# Side-chain changes at a minibinder interface with fucose mutarotase

The target was fucose mutarotase from seals (Phocidae), possibly a single domain of the protein. Its binding site was a largely nonpolar surface formed mainly by helices and neighbouring loops.

Target sequence: MVVLKGVPALLSPELLYALARMGHGDEIVFADVNFPTSSICRCGPEEIRADGLGIPELLEAVLKMLPLDTYVESPAAVMELVPSDRKTGLQTPVWRSYQSLLSEAGCTSTLAKIERFEFYARAKKAFAVVATGETALYGNLILKKGVLAPEALF

Starting 91-residue minibinder: SRAARLFERIMRYARDTGDRELYALAESALKALREGDARGLRMYIERLLEHMYQLFKEGKGDQVLYNLFYELLAQFNNHTPQALIAEAASS

Modelled complex:
């Protein structure tokens, strides 16, 4: 991890550079502490470390830099609860934080929910996986980069 | 324009730090911007970003470089080269 002397850098140069190198339709994964980041990244994605940072704070900053894909139903996806967690009524308050931040950035789509093994399969095709310090259960988040809308050209 | 101002700031930083390659890239980007060379502008912005990233990897980054890098990425991710050229031409 690259750390600027005397300046807290929420978005590391490594992460910023990855966001710039992503093409239209490329995806980036923000991984909670339970995600198998190293295994997934051996399949292709660039591994970026953001240890000690939560996903909501990263997401807020990233959304200022990353246009989201508007040609899909939802450019943001989380991992669907497995049946046992759904049965016990497991709460995922972090998803409300994601939805709020997406709405503030102009994204009106609801979070897509992807079955666990499908989530892993999609993550293996991502441009990058950002390993974070997020401890919330079901905190993993996929974002899909879009193209610039005409109004964003200014 | 904002892009022209940004390239001029990068050139000043490069001169102050003795980085001849960074200076030449920023100068070329500014020339491409002013001449309306969209393909060249995109290429020089990409090379600028790569060069600046290598400086961070080498431990040569500081707050000024970070701010320039962030602003350049914001321009590149939020505007097409054609849009940057159009803004520059309207001033």
């Amino acid at each position: 991890m690259v750390v600027l002397k005397g300046v807290p850098a929420l978005l590391s140069p490594e992460l910023l550079y990855a966001l710039a190198r992503m093409g239209h339709g490329d995806e980036i994964v923000f991984a909670d502490v339970n995600f198998p980041t190293s295994s997934i990244c051996r399949c292709g994605p660039e591994e970026i470390r953001a240890d000690g940072l939560g996903i909501p704070e990263l997401l807020e900053a990233v959304l200022k830099m990353l246009p989201l894909d508007t040609y899909v139903e939802s450019p943001a996806a989380v991992m669907e609860l497995v049946p046992s967690d759904r049965k016990t009524g497991l709460q995922t308050p972090v998803w409300r934080s994601y939805q709020s931040l997406l709405s503030e950035a102009g994204c009106t789509s609801t979070l897509a929910k992807i079955e666990r093994f499908e989530f892993y399969a999609r993550a293996k095709k991502a441009f990058a996986v950002v390993a974070t310090g997020e401890t919330a259960l079901y905190g993993n988040l996929i974002l899909k980069k879009g193209v610039l809308a005409p109004e964003a050209l200014f | 324009s904002r892009a022209a101002r940004l390239f001029e700031r990068i050139m000043r930083y490069a001169r102050d730090t003795g980085d001849r390659e960074l200076y030449a890239l920023a100068e070329s980007a500014l020339k491409a911007l002013r001449e309306g060379d969209a393909r060249g502008l995109r290429m020089y912005i990409e090379r600028l970003l790569e060069h600046m990233y290598q400086l961070f990897k080498e431990g040569k980054g500081d707050q000024v470089l970070y701010n320039l890098f962030y602003e350049l990425l914001a321009q590149f991710n939020n505007h097409t080269p054609q849009a940057l050229i159009a803004e520059a031409a309207s001033s």

All structures and binding effects were computed from modelled complexes rather than measured. Each mutant was made from, and compared with, the best design at that point, called the parent.

## Helix 3 and its neighbours on helix 4

Y53H replaced a binder tyrosine on helix 3 that lay against target Pro13, Glu14 and Tyr17. The mutant scored below the parent and was dropped. Histidine reached only Tyr17, and contacts from binder Phe56, Gln63 and Ala74 were also lost, suggesting that the smaller, more polar ring covered this patch poorly.

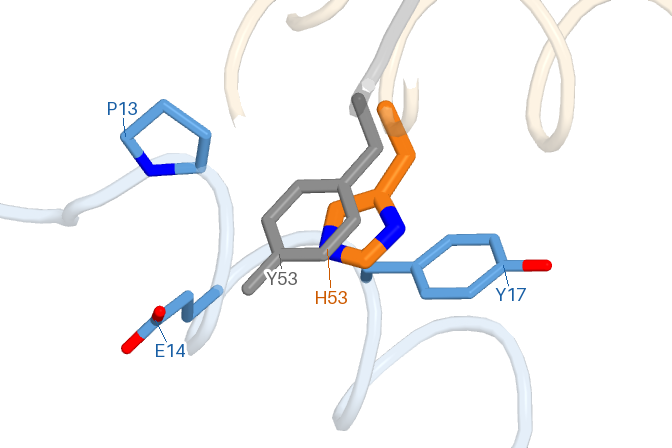
Y53H is shown with the old side chain in gray, the new one in orange, and target Pro13, Glu14 and Tyr17 in blue. Here and below, any dashes link polar atoms that lie close in one sampled model; some don't hold up in repeat predictions, and the text doesn't count them.

One turn along the helix, F56W enlarged a ring that touched target Leu4 and Pro13. The modelled interaction became weaker, so phenylalanine stayed. Tryptophan kept only Pro13, perhaps because the bulky indole fitted poorly beside the target's N-terminal loop.

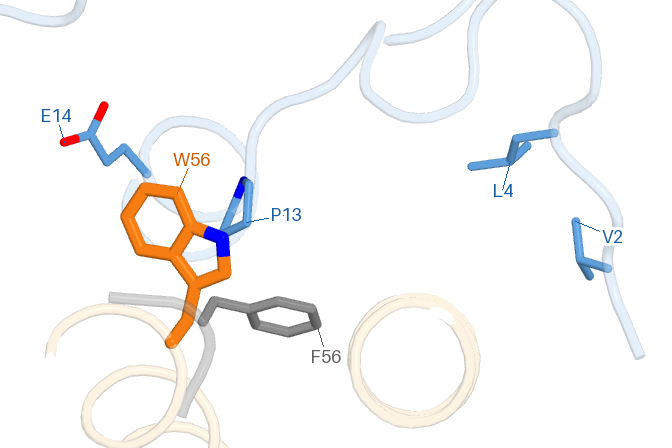
F56W is shown near target Val2, Leu4, Pro13 and Glu14.

L49I/A74K changed a helix 3 leucine that grazed target Tyr17 and Ala20, and a helix 4 alanine resting on target Met65. The pair came out ahead in the prediction and became the parent. Binder Ile49 packed against Tyr17, binder Glu50 gained packing and a hydrogen bond there, and Lys74 still met Met65, although binder Phe69 and His79 lost contacts. Better engagement of Tyr17 may explain the gain, but neither mutation was tested alone.

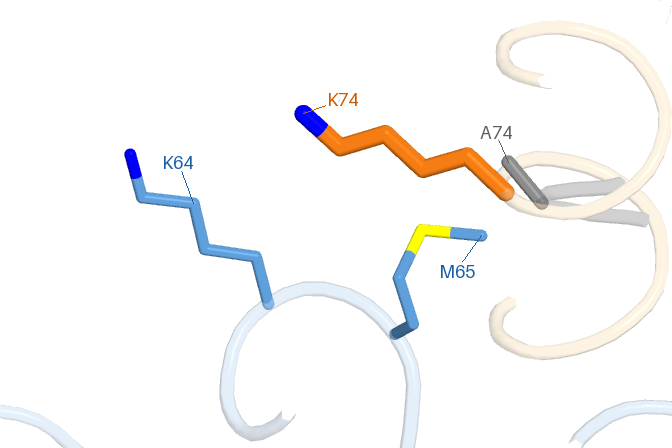
A74K is shown beside target Lys64 and Met65.

F56Y added a hydroxyl to the binder ring contacting target Leu4 and Pro13. Predicted binding was essentially unchanged, and the parent was kept. Tyrosine held Pro13 but not Leu4, while binder Phe69 regained target Tyr17. Losing Leu4 was therefore probably not the whole reason for tryptophan's penalty.

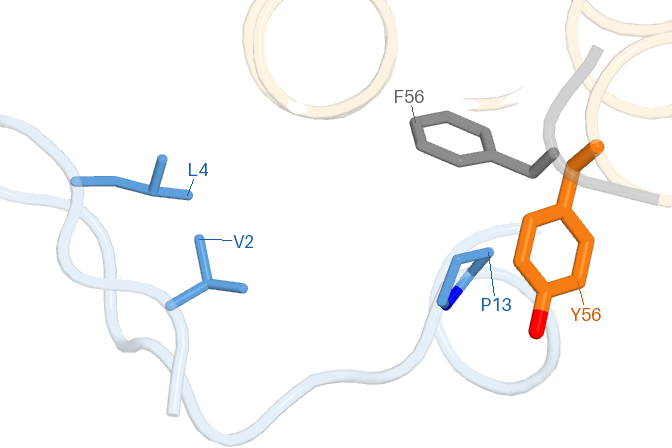
F56Y is shown with target Val2, Leu4 and Pro13.

I49M/F69L altered the binder isoleucine on target Tyr17 and a helix 4 phenylalanine on target Pro13 and Leu16. This mutant scored far below the parent and was discarded. It could not be placed reliably on the target, so no contacts were available to explain the loss or assign it to either mutation.

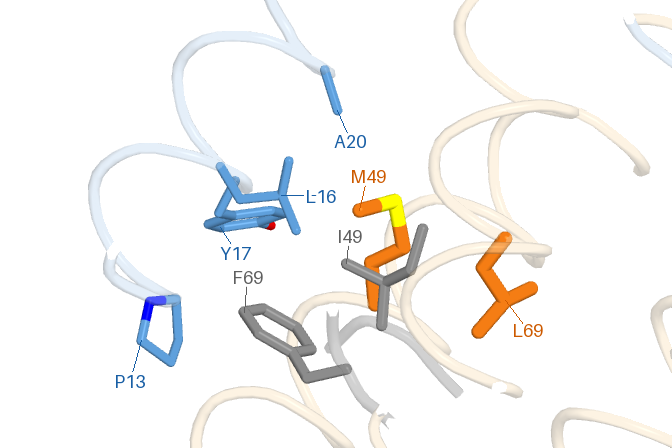
I49M/F69L is shown with target Pro13, Leu16, Tyr17 and Ala20.

## Helix 4 and the segment beyond it

N78Q lengthened a helix 4 asparagine that only brushed target Lys64, Leu148 and Ala152. It scored level with the parent and was not retained. Glutamine reached the Lys64 backbone with a hydrogen bond, which may have done little more than replace a bond to water.

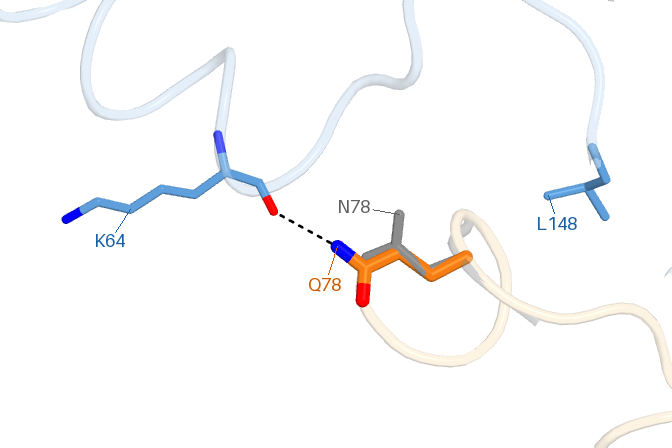
N78Q is shown near target Lys64 and Leu148.

Y70V/N78R changed the same asparagine together with a binder tyrosine lying on target Leu16 and Met65. The combination was predicted to diminish binding and was set aside. Binder Val70 kept only Met65, Arg78 leaned on target Leu148, and Glu50 lost its hydrogen bond to target Tyr17. Removing the large ring was a plausible cause, although the arginine could have contributed.

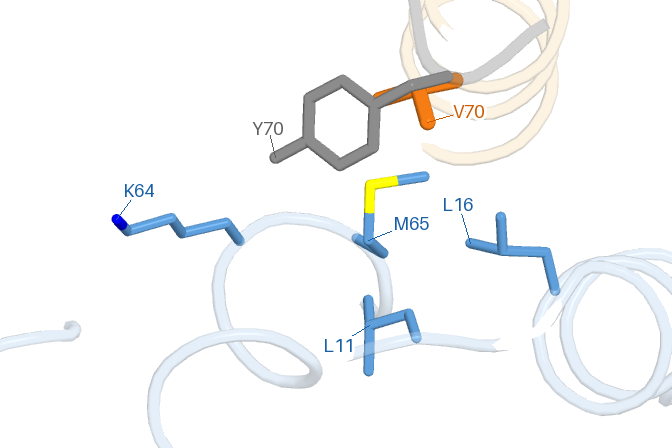
Y70V is shown with target Leu11, Leu16, Lys64 and Met65.

N77L replaced a helix 4 asparagine that hydrogen-bonded to the backbone of target Met65. The modelled interaction grew stronger, and the mutation was carried forward. Leucine packed against target Leu19 and Met65, while binder Asn78 took over the backbone bond. The exchange apparently buried nonpolar surface without leaving that backbone group unpaired.

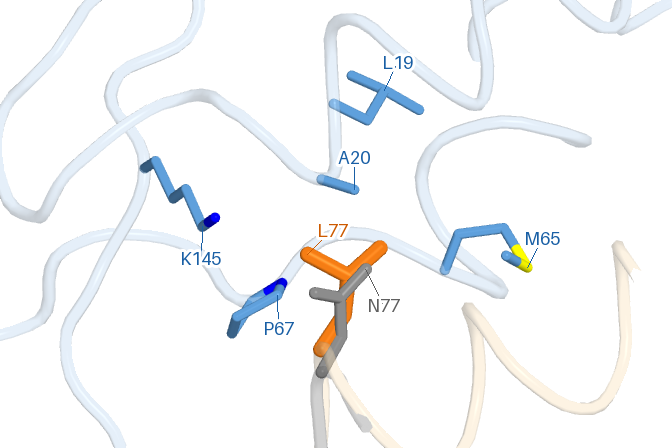
N77L is shown among target Leu19, Ala20, Met65, Pro67 and Lys145.

L77W/H79W substituted tryptophan for that leucine, on target Leu19 and Met65, and for a binder loop histidine in marginal contact with target Leu148. The mutant came out far behind in the prediction and was rejected. Binder Trp77 added target Ala20 to its contacts, Trp79 remained peripheral, and Asn78 lost its backbone bond. Crowding at position 77 seemed likely, but was not separated from the loop mutation.

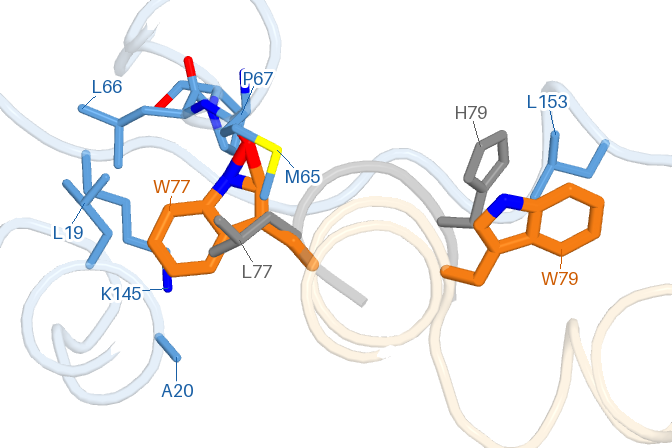
L77W/H79W is shown with target residues including Leu19, Ala20, Met65 and Leu153.

On helix 5, Q82M replaced a glutamine that scarcely reached target Leu153. The prediction hardly moved, leaving the parent in place. Methionine found no lasting contact, so its added hydrophobicity presumably went unused.

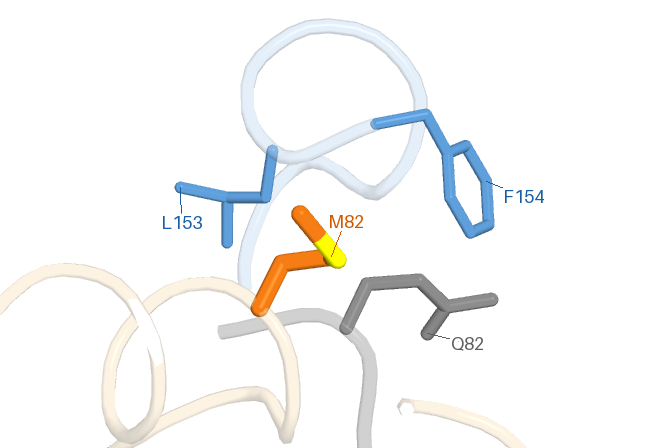
Q82M is shown near target Leu153 and Phe154.

## The surface around target Pro13 and Tyr17

Y53K put a flexible, charged side chain in place of the binder ring spanning target Pro13, Glu14 and Tyr17. The modelled interaction became much weaker, and tyrosine was kept. Lysine touched only Tyr17 and formed no salt bridge with Glu14, while binder Tyr66, Leu77 and Asn78 also lost contacts. Together with Y53H, this suggested that a broad aromatic face here helped seat the wider interface.

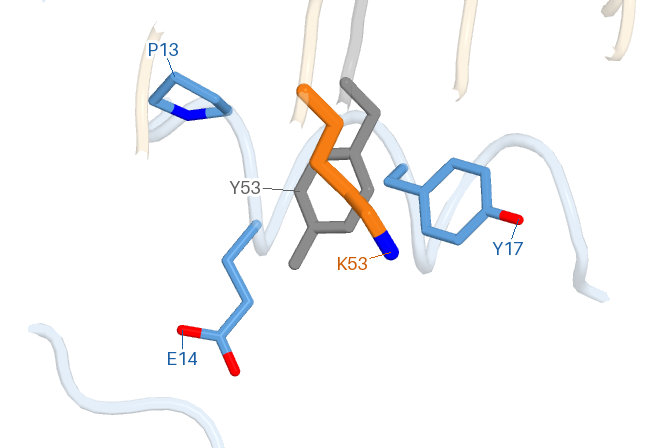
Y53K is shown against target Pro13, Glu14 and Tyr17.

Y66V/Y70F changed two helix 4 tyrosines. Binder Tyr66 had covered target Pro13 and Leu16 and hydrogen-bonded to the Leu11 backbone, and binder Tyr70 had touched target Leu16 and Met65. The pair was predicted to diminish binding sharply and was dropped. Val66 made no stable contact, whereas Phe70 lay against target Val7, Pro8, Leu11 and Met65. The space vacated at position 66 was the likelier cause, though the mutations were not separated.

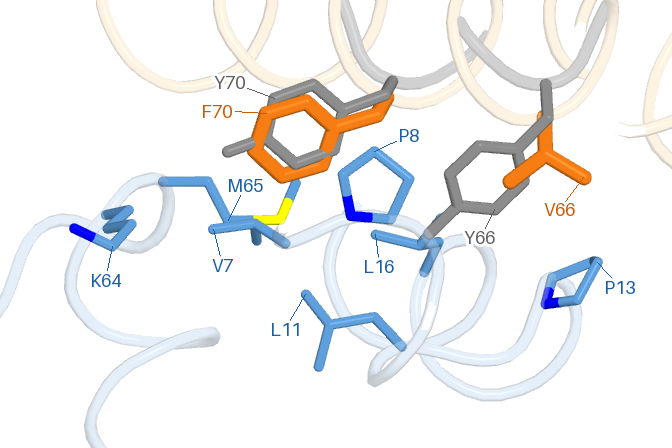
Y66V/Y70F is shown with target residues including Val7, Pro8, Leu11, Pro13, Leu16 and Met65.

E50R/F56Y altered the binder glutamate that packed against and hydrogen-bonded to target Tyr17, along with the phenylalanine on target Pro13. It scored below the parent, which was retained. Binder Arg50 only skimmed Tyr17, while Tyr56 touched target Leu4 and Pro13. Because F56Y alone had been neutral in an earlier parent, the loss probably arose at position 50.

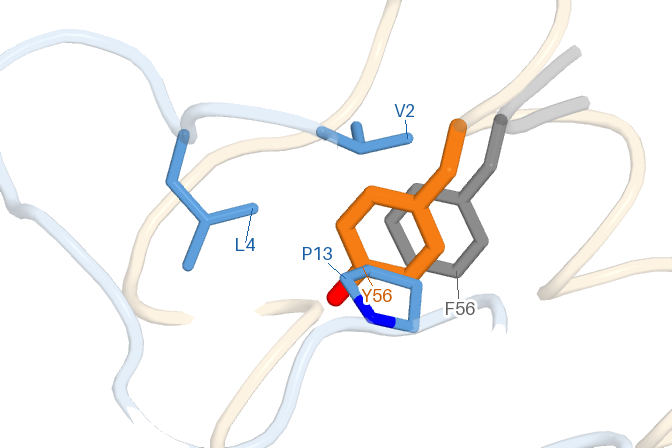
F56Y is shown beside target Val2, Leu4 and Pro13.

## The centre and rim of the interface

L73V/N78Q shortened a helix 4 leucine on target Leu16 and extended the asparagine bonded to the target Met65 backbone. The pair was predicted to boost binding and became the parent. Binder Val73 nestled among target Leu16, Ala20 and Met65, and Gln78 packed against Met65 while bonding to the backbones of target Lys64 and Met65. Binder Ile49, Phe69 and Phe76 also gained contacts. The smaller valine may have let the helices settle closer, but it was never tested alone, and the previously neutral N78Q could have helped in this new setting.

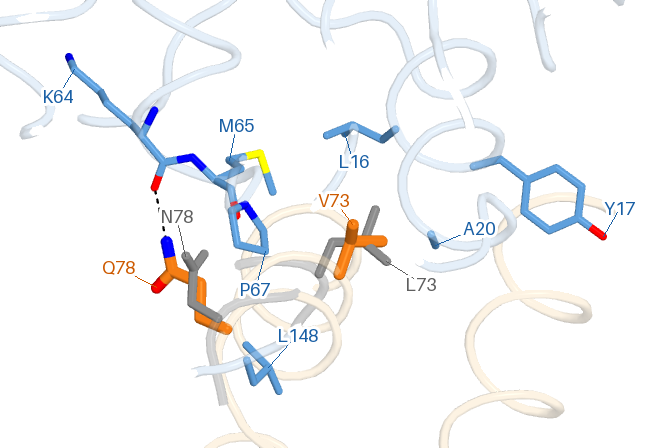
L73V/N78Q is shown with target residues including Leu16, Ala20, Lys64 and Met65.

F56M exchanged the binder ring on target Pro13 for a flexible thioether. The mutant scored on a par with the parent and was not adopted. Methionine preserved the Pro13 contact, suggesting that this position did not require an aromatic ring.

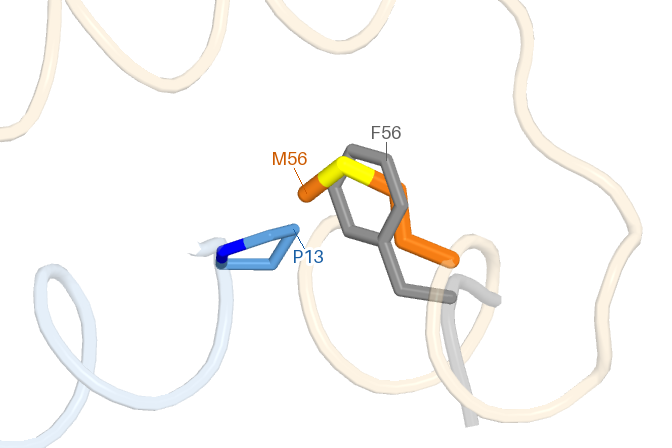
F56M is shown next to target Pro13.

Y66F/A86V removed the hydroxyl from a binder tyrosine that covered target Val7, Pro13 and Leu16 and bonded to the Pro8 and Leu11 backbones, and enlarged a helix 5 alanine grazing target Leu153. Predicted binding stayed about the same, so the parent stood. Binder Phe66 kept the packing without the hydrogen bonds, and Val86 made no persistent contact. Set beside the Val66 mutant, this suggested that the ring mattered more than its hydroxyl.

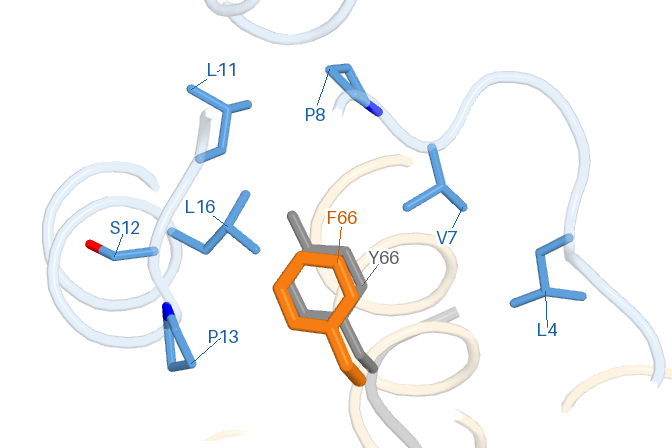
Y66F is shown with target residues including Val7, Pro8, Leu11, Pro13 and Leu16.

## The interface as a whole

The best design carried L49I/L73V/A74K/N77L/N78Q. It scored far above the starting design, and its interface was predicted with confidence.

Final sequence: SRAARLFERIMRYARDTGDRELYALAESALKALREGDARGLRMYIERLIEHMYQLFKEGKGDQVLYNLFYELVKQFLQHTPQALIAEAASS

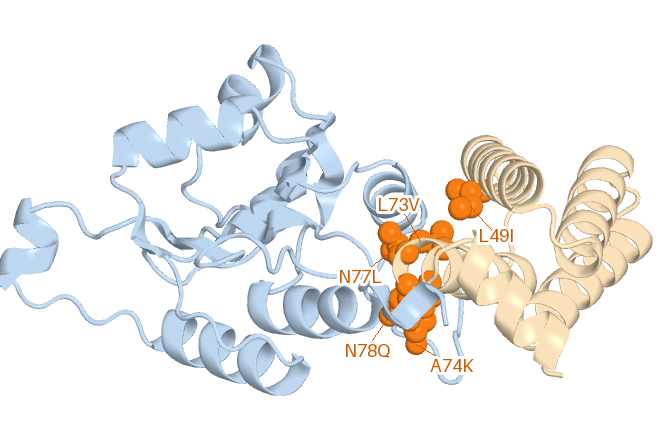
The final complex is shown with the target in pale blue, the binder in pale orange, and side chains differing from the start as orange spheres.

The predictions favored a binder that covered target Pro13, Leu16 and Tyr17 with aromatic rings: tyrosine at position 53, tyrosine or phenylalanine at 66 and, judging only from paired mutations, Phe69 and Tyr70. Binder Ile49 and Glu50 suited the Tyr17 side. Toward target Leu19, Ala20 and Met65, they favored aliphatic side chains of modest size, most clearly Leu77, with Val73 accompanied by a Gln78 amide that reached the target backbone. Binder position 56 accepted phenylalanine, tyrosine or methionine, while extra hydrophobicity at 82 or 86 offered no evident benefit. The predictions argued against histidine or lysine at 53 and tryptophan at 56, and less directly against arginine at 50, tryptophan at 77 and small aliphatic replacements for the helix 4 rings.